Side-chain swaps in a nanobody against a bacterial DUF218 protein

The target is a bacterial DUF218 domain-containing protein.

Target sequence: MPSSDADLNTVARFLARRDELEPVDLIVLLGSSLLVTAKAAAEALDQGLADEILVSGGIGHSTPWLYESVRGCPDLNSIPVDGRPEAEIIADVLTVRHGVPAEKILIENRSTNCGSNALECKRLLADLGRSPRSLLLIQDPTMQRRTHASFERSWRGEAAPQFISHAPFVPEMVDGVLHPEDQWPFERFLSLLLGEIPRLQDAPAGYGPKGRDFIEHVDIPREVMDAHARVSTT

Starting nanobody, numbered sequentially along the chain: QVQLQESGGGLVQAGGSLRLSCAASGYTDGINVMGWYRQAPGKEREFVAAITRGGITRYADSVKGRFTISRDNAKNTVYLQMNSLKPEDTAVYYCAAFSIYPDGYRYWGQGTQVTVSS

This is the structural model for those sequences.
């Protein structure tokens, strides 16, 4: 059994935060290249976990990958992609593929990264006079934990909503094959997965309070740090 | 900004070997994955091989067993050893690098021509 598979899986399980689901005031679907996140949001809506979905994402690092994902799906060929913000494209996926009524979808399309997703969502909700007490956050599994910490950071010092994270799946390496298959090009998955630990570390180069202060502090278990070190160093 | 400079391309007879190199310069501290893609005339750019800083590798099925990717982290350089070359391997070969900063951004080199004659 390759030891790198086990170490990659240790990191993936930590990053792909999945809290216990419960009814919330609002589903927040964060932009990414993974169409399965839209499916997860539509399922949560259909199960009655909330009455609306706020889709958040402008143009950022995942945008070209989202364009490729949509173009690869024949059932989505009516959706224009070029030059469009992620949230608008993903809202179309919710309506075209998943049958979500347009009136149940709110759009935040100004953000360019995970940190600005949280801030722009907070701003939009305030502009709409909304004060949800609980939010279900759905994101690319590799970014789910950092997204949670970004939302906590955006409400620092205020009466914050309860945040519930739901990565749509936990990525798993089995005999050198990533499961579920065909979610990312493998080299992109590796870059995203292994890059998240340096971003989460609360150190000068990271995104925590001791560094860039984009997220709240995240405790990273020693076993996760050790697994990451084994696959990242020479 | 990251800059990628490929070298080592050329003309070779079928069955021969070539070794490509790609040196990264600029803000290289954040590069966590490097690799090779190729593009034949009239075709889309396709994945060839990738390697992480820690040595995890991936190959396209069409090159497994014939191509070997390796990396010298001290020189910020990735290599592609290409053995048992076939005319179907004729393409422009592009180096790629992925950076943590910004999240998963992909940089390209200018490409180097590999031509395999029958």
């Amino acid at each position: 059994m390759p030891s790198s598979d086990a170490d990659l899986n240790t990191v993936a399980r930590f990053l792909a935060r999945r809290d216990e689901l419960e009814p919330v005031d609002l589903i927040v679907l964060l932009g990414s290249s993974l169409l399965v996140t839209a499916k997860a949001a539509a399922e949560a809506l259909d199960q009655g976990l909330a009455d609306e979905i706020l889709v958040s994402g402008g143009i950022g690092h995942s945008t070209p990958w989202l364009y490729e994902s949509v173009r690869g799906c024949p059932d989505l060929n009516s959706i224009p992609v070029d030059g469009r913000p992620e949230a608008e494209i993903i809202a179309d996926v919710l309506t075209v593929r998943h049958g979500v009524p347009a009136e149940k979808i709110l759009i935040e399309n100004r953000s360019t990264n995970c940190g600005s997703n949280a801030l722009e969502c907070k701003r939009l909700l305030a502009d709409l006079g909304r004060s949800p007490r609980s939010l279900l956050l759905i994101q690319d599994p590799t970014m789910q934990r950092r997204t949670h910490a970004s939302f906590e950071r955006s409400w620092r010092g205020e009466a914050a909503p309860q945040f519930i994270s739901h990565a749509p799946f936990v990525p798993e390496m089995v005999d050198g094959v990533l499961h579920p298959e065909d979610q990312w090009p493998f080299e992109r998955f590796l870059s995203l997965l292994l890059g998240e630990i340096p971003r989460l570390q609360d150190a000068p180069a990271g995104y925590g309070p001791k560094g860039r202060d984009f997220i709240e502090h995240v405790d990273i278990p020693r076993e996760v740090m050790d697994a990451h070190a084994r696959v990242s160093t020479t | 900004q990251v800059q990628l400079q490929e070298s080592g391309g050329g003309l070779v007879q079928a069955g021969g070997s070539l070794r490509l190199s790609c040196a990264a310069s600029g803000y290289t501290d954040g590069i966590n994955v490097m690799g090779w893609y190729r593009q034949a005339p009239g075709k889309e750019r396709e994945f060839v091989a990738a390697i992480t800083r820690g040595g995890i590798t991936r190959y396209a099925d069409s090159v497994k067993g014939r191509f070997t990717i390796s990396r010298d982290n001290a020189k910020n350089t990735v290599y592609l050893q290409m053995n048992s070359l076939k005319p179907e391997d004729t393409a422009v070969y592009y180096c790629a690098a992925f950076s943590i900063y910004p999240d998963g951004y992909r940089y390209w080199g200018q490409g180097t021509q590999v031509t395999v004659s029958s």

All structures and binding changes are computed rather than measured, and reflect how a structure prediction model rates each variant's interface.

Trial 1. R106D reverses the charge of the binder's Arg106, a CDR3 residue that rests against target Trp65. Predicted affinity falls sharply relative to the starting nanobody, which serves as the parent sequence. The variant cannot be placed reliably on the target, so its contacts are unknown. A long, cationic arginine suits the face of a tryptophan ring, and a short, anionic aspartate is probably a poor substitute.

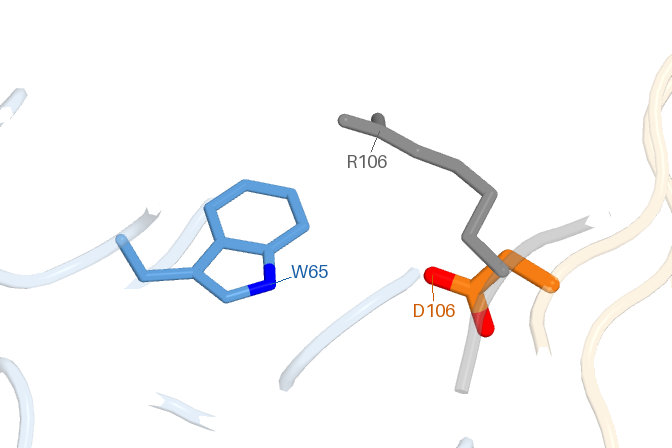
R106D beside target Trp65, with the old side chain in gray, the new one in orange and the target in blue. The close-ups each come from a single predicted structure, whose polar contacts are dashed; some don't hold up in repeat predictions, and the text doesn't count them.

Trial 2. In CDR3, F98V replaces a phenylalanine that touches target Trp65, Glu187 and Ser191. The swap is expected to reduce affinity greatly, and no dependable binding geometry emerges. Valine keeps the position hydrophobic but is probably too small to span the target residues that the ring reaches.

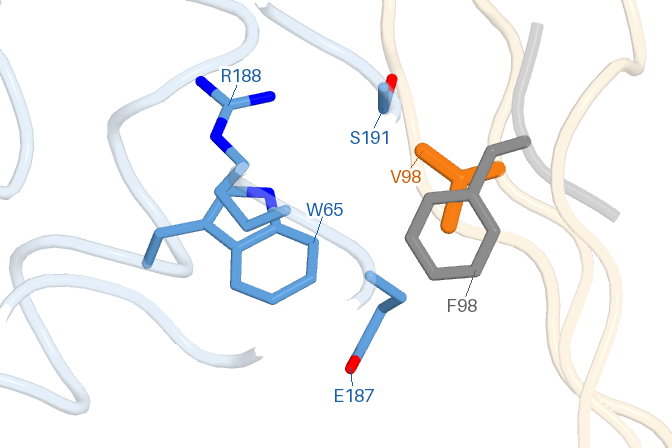
F98V with target Trp65, Glu187, Arg188 and Ser191.

Trial 3. Y101R alters CDR3 at Tyr101, which only grazes target Pro198, Ala205 and Tyr207. This is predicted to impair binding severely. The modelled complex is too uncertain to read, and the tyrosine's light contacts do not explain so large an effect. One possibility is that a positive charge is unwelcome near target Arg199.

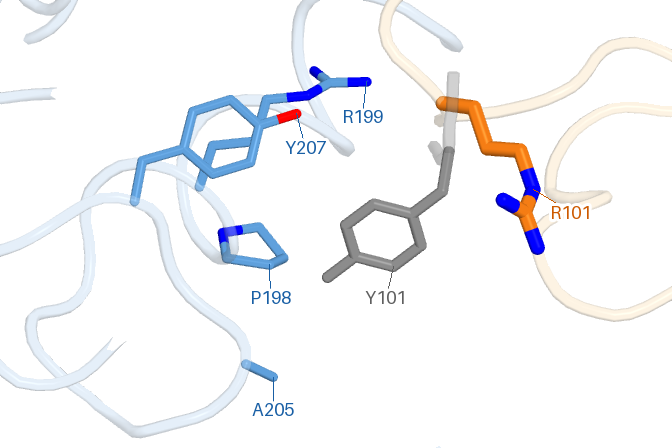
Y101R with target Pro198, Arg199, Ala205 and Tyr207.

Trial 4. I56V shortens Ile56 of CDR2, which lies against target Ser4, Leu8 and Val231. The swap is expected to hurt, and the parent sequence stands. Val56 still meets Ser4 and Val231 but no longer reaches Leu8. Elsewhere, binder Tyr37 settles against target Glu187, and binder Thr52 gains contact with target Leu194 and a hydrogen bond to the Val231 backbone. These gains apparently fail to offset the lost hydrophobic contact.

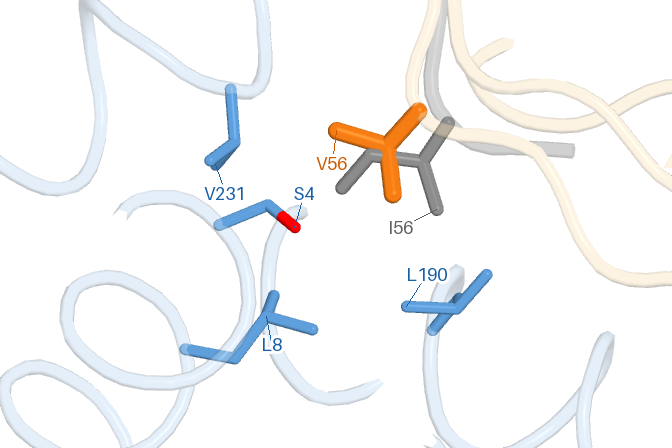
I56V among target Ser4, Leu8, Leu190 and Val231.

Trial 5. D103N removes the charge from Asp103 in CDR3 while preserving its shape. The aspartate forms salt bridges with target Arg146 and Arg199, hydrogen-bonds to Tyr207, and bonds to His61 through its own backbone. Predicted affinity falls steeply, and the variant has no trustworthy placement on the target. Because the two side chains are so alike in size, the likely cause is the loss of negative charge beside the target's arginines.

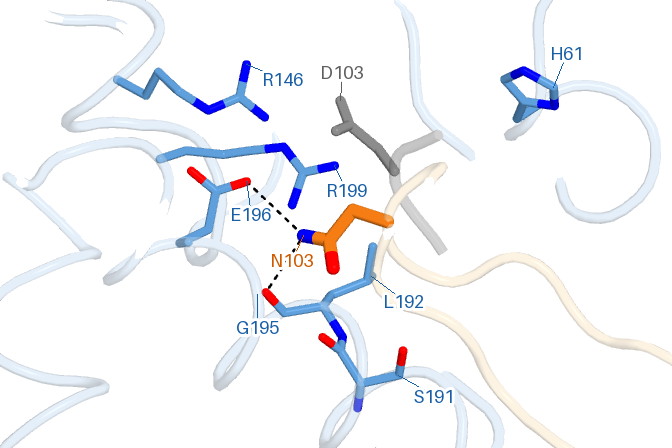
D103N with target residues including His61, Arg146, Glu196 and Arg199.

Trial 6. A50V enlarges Ala50 in CDR2, which makes only glancing contact with target Glu187. The swap is predicted to improve binding greatly and enters the parent sequence. Val50 presses against Glu187, as does binder Tyr37. In CDR3, the Ser99 backbone gains a hydrogen bond to target Arg199, and Tyr101 gains one to the backbone of target Pro198. Binder Asn32 loses some of its contact with target Ser191, and binder Thr52 leaves target Leu190. The branched valine probably fills space beside Glu187 that alanine leaves empty.

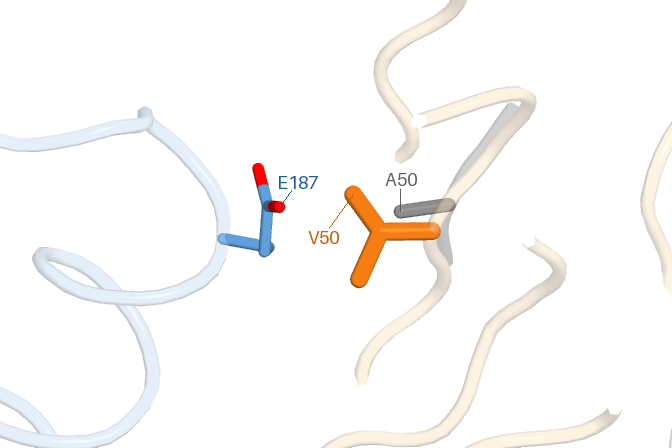
A50V next to target Glu187.

Trial 7. D103E lengthens the acidic side chain in CDR3. In the new parent sequence, Asp103 forms a salt bridge with target Arg146, touches Arg199 and hydrogen-bonds to Tyr207, while lying near the like charge of Glu196. Predicted affinity rises, and the swap is carried forward. Glu103 keeps the favorable interactions, adds contact with target His61 and no longer sits close to Glu196. The extra reach may place the charge better, outweighing the lost contacts of binder Phe98, Ser99 and Tyr105 with target Trp65, Arg199 and Gly60, respectively.

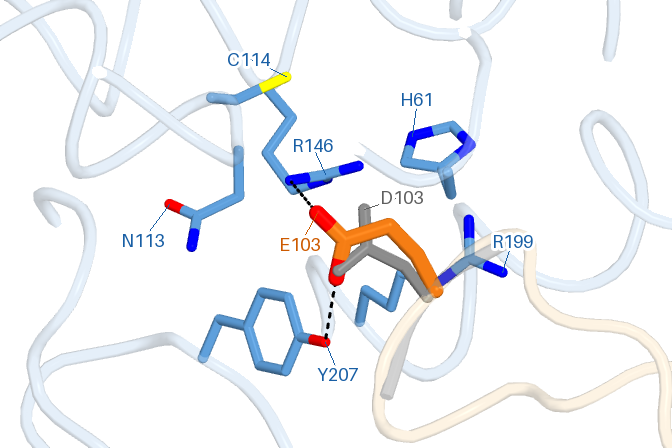
D103E with target residues including His61, Arg146, Arg199 and Tyr207.

Trial 8. R53A+E103Q neutralizes two binder residues: Arg53 in CDR2, which touches target Ser232, and Glu103, the salt-bridge partner of target Arg146. Together the swaps are expected to reduce affinity substantially, and neither is kept. Ala53 merely brushes target Ser232, Thr233 and Thr234. Gln103 hydrogen-bonds to target His61, Arg146 and Glu196 and reaches Met143 and Leu192, but the salt bridge is gone. The lost negative charge is a plausible cause given D103N, although this trial cannot separate the two swaps.

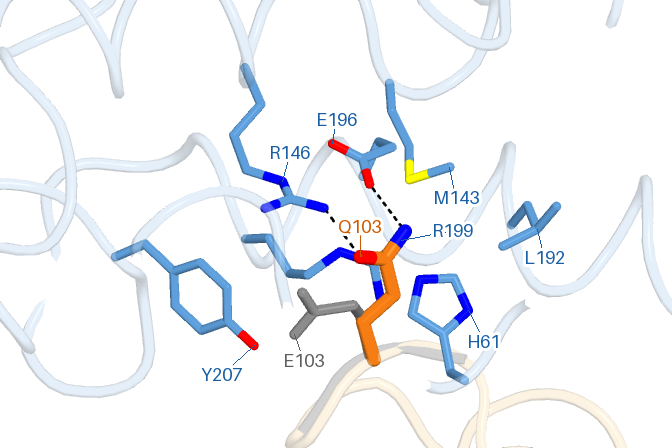
E103Q with target residues including His61, Met143, Arg146 and Glu196.

Trial 9. T52A+R53Y changes neighboring CDR2 residues. Thr52 touches target Leu194 and hydrogen-bonds to the backbone of target Val231, while Arg53 lies against target Ser232. The pair is expected to enhance affinity, and both swaps join the parent sequence. Ala52 now contacts target Leu190, whereas Tyr53 only skims Ser232 and Thr234 of the target. Binder Ile56 also reaches Leu190, binder Asn32 regains contact with target Ser191, and binder Tyr105 bonds to the backbone of target His61, although binder Tyr101 loses its bond to target Pro198. A smaller residue at 52 may let the loop settle around Leu190, but neither swap can be credited alone.

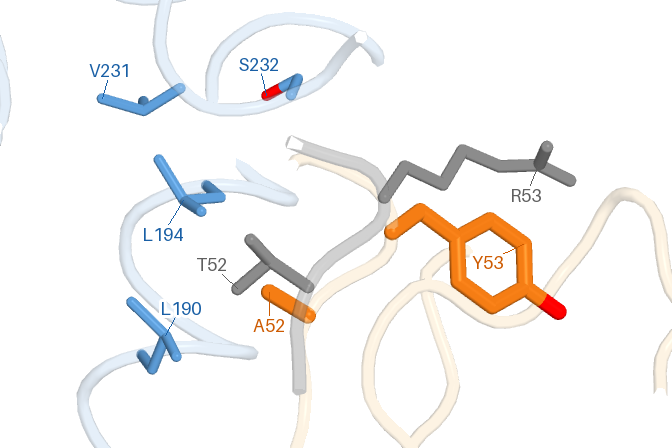
T52A+R53Y with target Leu190, Leu194, Val231 and Ser232.

Trial 10. E103Y puts an aromatic ring in place of binder Glu103, which pairs with target Arg146, hydrogen-bonds to Tyr207 and touches His61 and Arg199. Predicted affinity falls by a wide margin. Tyr103 fits among target His61, Leu192, Gly195, Glu196 and Arg199, with hydrogen bonds to Glu196 and the Leu192 backbone. However, the salt bridge disappears, and binder Tyr101 loses contact with target Ala205 and Tyr207. Broader neutral contact seems unable to replace an acid at this position.

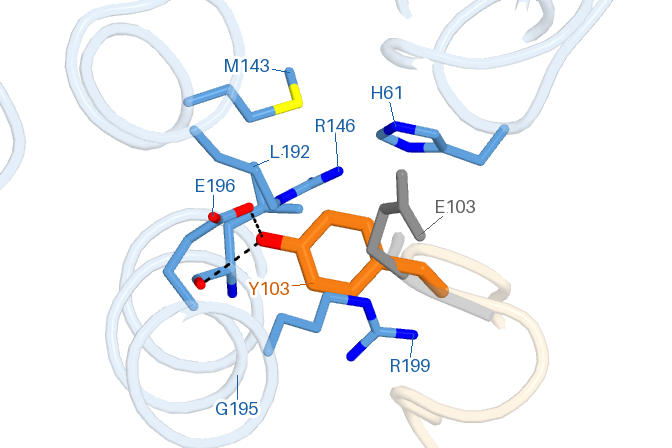
E103Y with target residues including His61, Arg146, Leu192 and Glu196.

Trial 11. G104E adds an acidic side chain at Gly104 in CDR3, whose backbone hydrogen-bonds to target Arg188. The swap is expected to hurt considerably. Glu104 touches target His61 and Leu192 and bonds to Ser191, but the bond to Arg188 is lost, and binder Tyr101 comes away from target Arg199, Ala205 and Tyr207. Glycine probably permits a loop shape or a close approach that a larger residue disturbs.

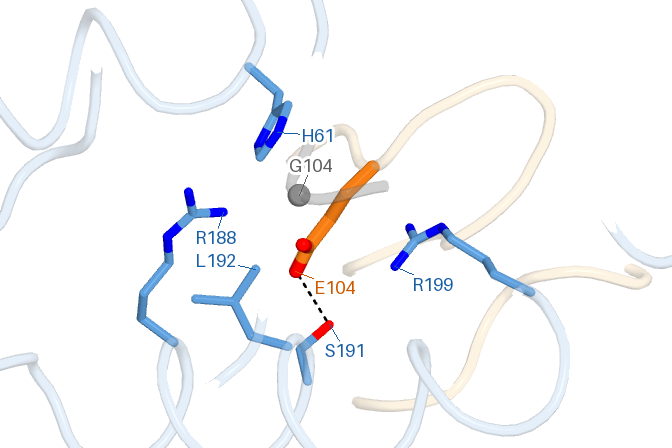
G104E with target His61, Arg188, Ser191, Leu192 and Arg199.

Trial 12. Y101R is now made in a parent sequence where binder Tyr101 rests against target Arg199, Ala205 and Tyr207. As in trial 3, it is predicted to impair binding severely. Arg101 retains only the Tyr207 contact, and renewed contact between binder Phe98 and target Trp65 does not compensate. Both trials suggest that a neutral aromatic ring suits the surface beside Arg199 better than another positive charge does.

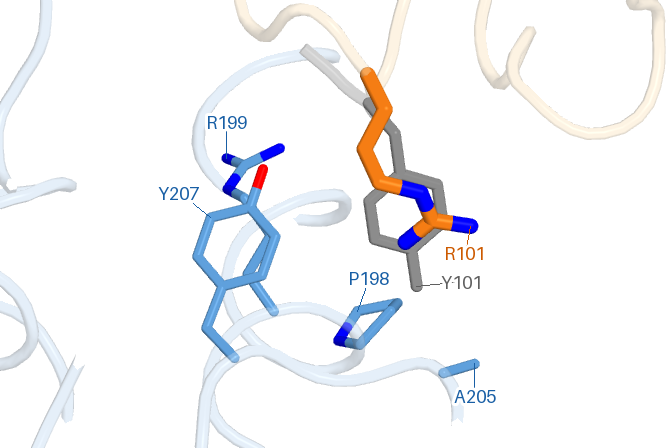
Y101R near target Pro198, Arg199, Ala205 and Tyr207.

Trial 13. I100Y introduces a ring at Ile100 in CDR3, which sits on target Gly195 and Pro198 and bonds through its backbone to Arg199. Predicted affinity falls. Tyr100 preserves these interactions and also leans on Arg199, and the surrounding loop gains hydrogen bonds to target His61, Tyr207 and Arg212. Yet binder Glu103 loses its salt bridge with target Arg146, and binder Tyr101 parts from target Arg199 and Ala205. The bulkier residue appears to shift the loop at its neighbors' expense.

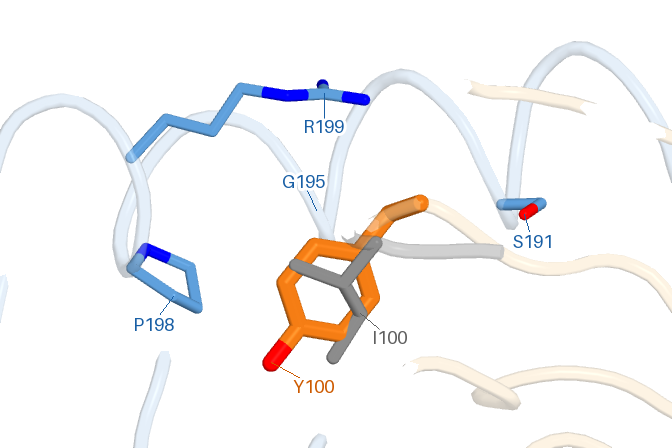
I100Y with target Ser191, Gly195, Pro198 and Arg199.

Trial 14. N32S+I100T places small polar residues in CDR1 and CDR3. Asn32 hydrogen-bonds to both the side chain and the backbone of target Ser191, and Ile100 covers target Gly195 and Pro198. The combination is expected to reduce affinity and is not retained. Ser32 makes no lasting contact with the target, Thr100 keeps the isoleucine's partners, and binder Ala52 loses target Leu190. The missing bonds to Ser191 offer the most visible explanation, but a less hydrophobic residue at 100 may also contribute.

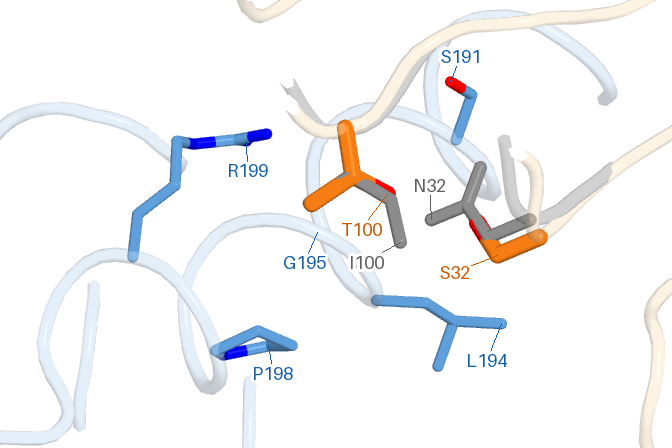
N32S+I100T with target Ser191, Leu194, Gly195, Pro198 and Arg199.

Trial 15. I100D substitutes an acid for the binder isoleucine that lies over target Gly195 and Pro198. The swap is predicted to impair binding strongly. Asp100 keeps the backbone bond to target Arg199 and adds a salt bridge with it, but gives up Gly195 and Pro198. Binder Tyr101 loses its hold on target Arg199, Ala205 and Tyr207, and binder Glu103 ends up near the like-charged target Glu196. The new ion pair is apparently worth less than the nonpolar fit it displaces.

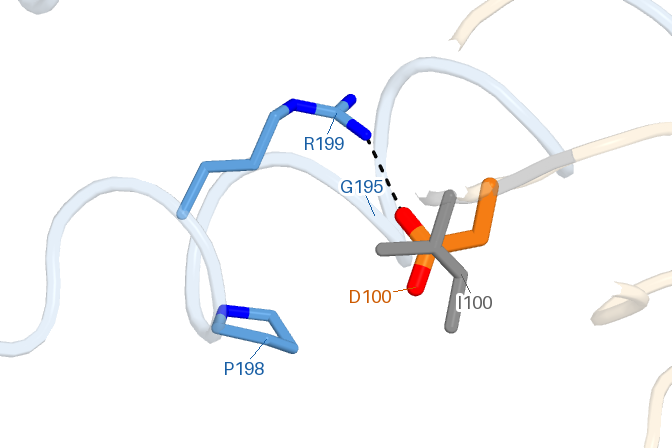
I100D with target Gly195, Pro198 and Arg199.

Trial 16. V33T+G104D changes Val33 in CDR1, which touches target Leu190 and Ser191, and Gly104 in CDR3, whose backbone bonds to target Arg188. Predicted affinity falls sharply, leaving the parent sequence unchanged. No credible bound arrangement is obtained, so contacts cannot explain the result. G104E suggests that an acid at 104 is poorly tolerated, but a hydroxyl beside the nonpolar Leu190 could also be costly.

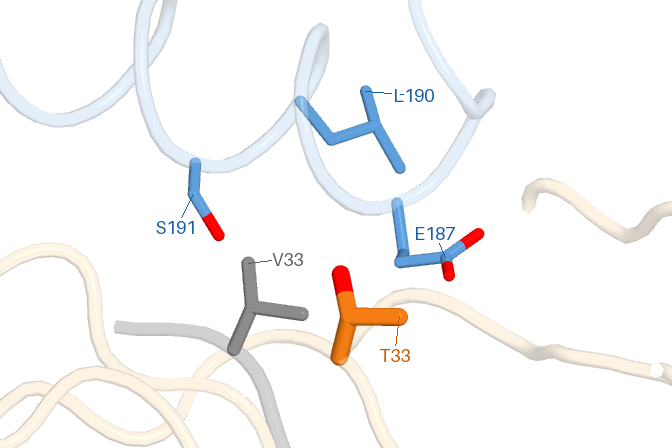
V33T with target Glu187, Leu190 and Ser191.

The best design overall carries A50V+T52A+R53Y+D103E. Its interface is modelled with confidence, and its predicted affinity is far higher than that of the starting nanobody.

Final sequence: QVQLQESGGGLVQAGGSLRLSCAASGYTDGINVMGWYRQAPGKEREFVAVIAYGGITRYADSVKGRFTISRDNAKNTVYLQMNSLKPEDTAVYYCAAFSIYPEGYRYWGQGTQVTVSS

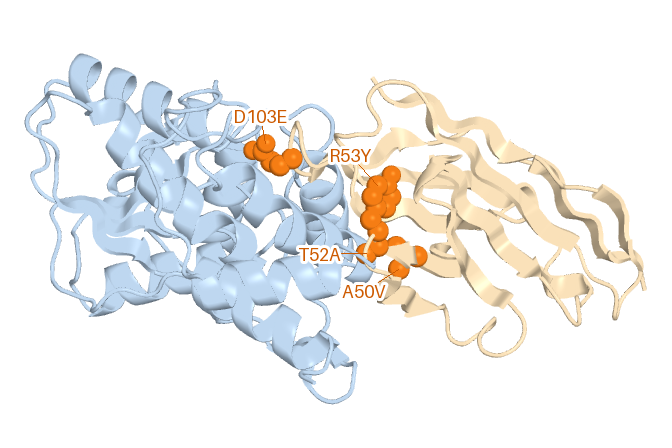
The whole final complex, with the target in pale blue, the binder in pale orange and side chains that differ from the start as orange spheres.

The predictions favor a binder that fits closely along the target's helical surface from Phe186 to Arg199. Around target Glu187, they favor valine over alanine at binder position 50, alongside framework Tyr37 and Phe47 and a large aromatic residue at 98. Binder Val33, Ala52 and Ile56 cover target Leu190, with isoleucine long enough to reach target Leu8 as well. Ala52 and Tyr53 are supported only as a pair. Binder Asn32 supplies hydrogen bonds to target Ser191, though its contribution is not isolated.

In CDR3, the clearest predicted preference is for a negative charge at 103 facing target Arg146, with glutamate ahead of aspartate. Around it, the predictions favor a medium-sized aliphatic residue at 100, tyrosine at 101, glycine at 104, and arginine at 106 against target Trp65. They disfavor a neutral residue at 103, a smaller one at 56 or 98, a bulky ring at 100, arginine at 101, and acids at 100, 104 or 106. New hydrogen bonds or ion pairs are not expected to help when they cost the binder its salt bridge to target Arg146 or unseat its Tyr101.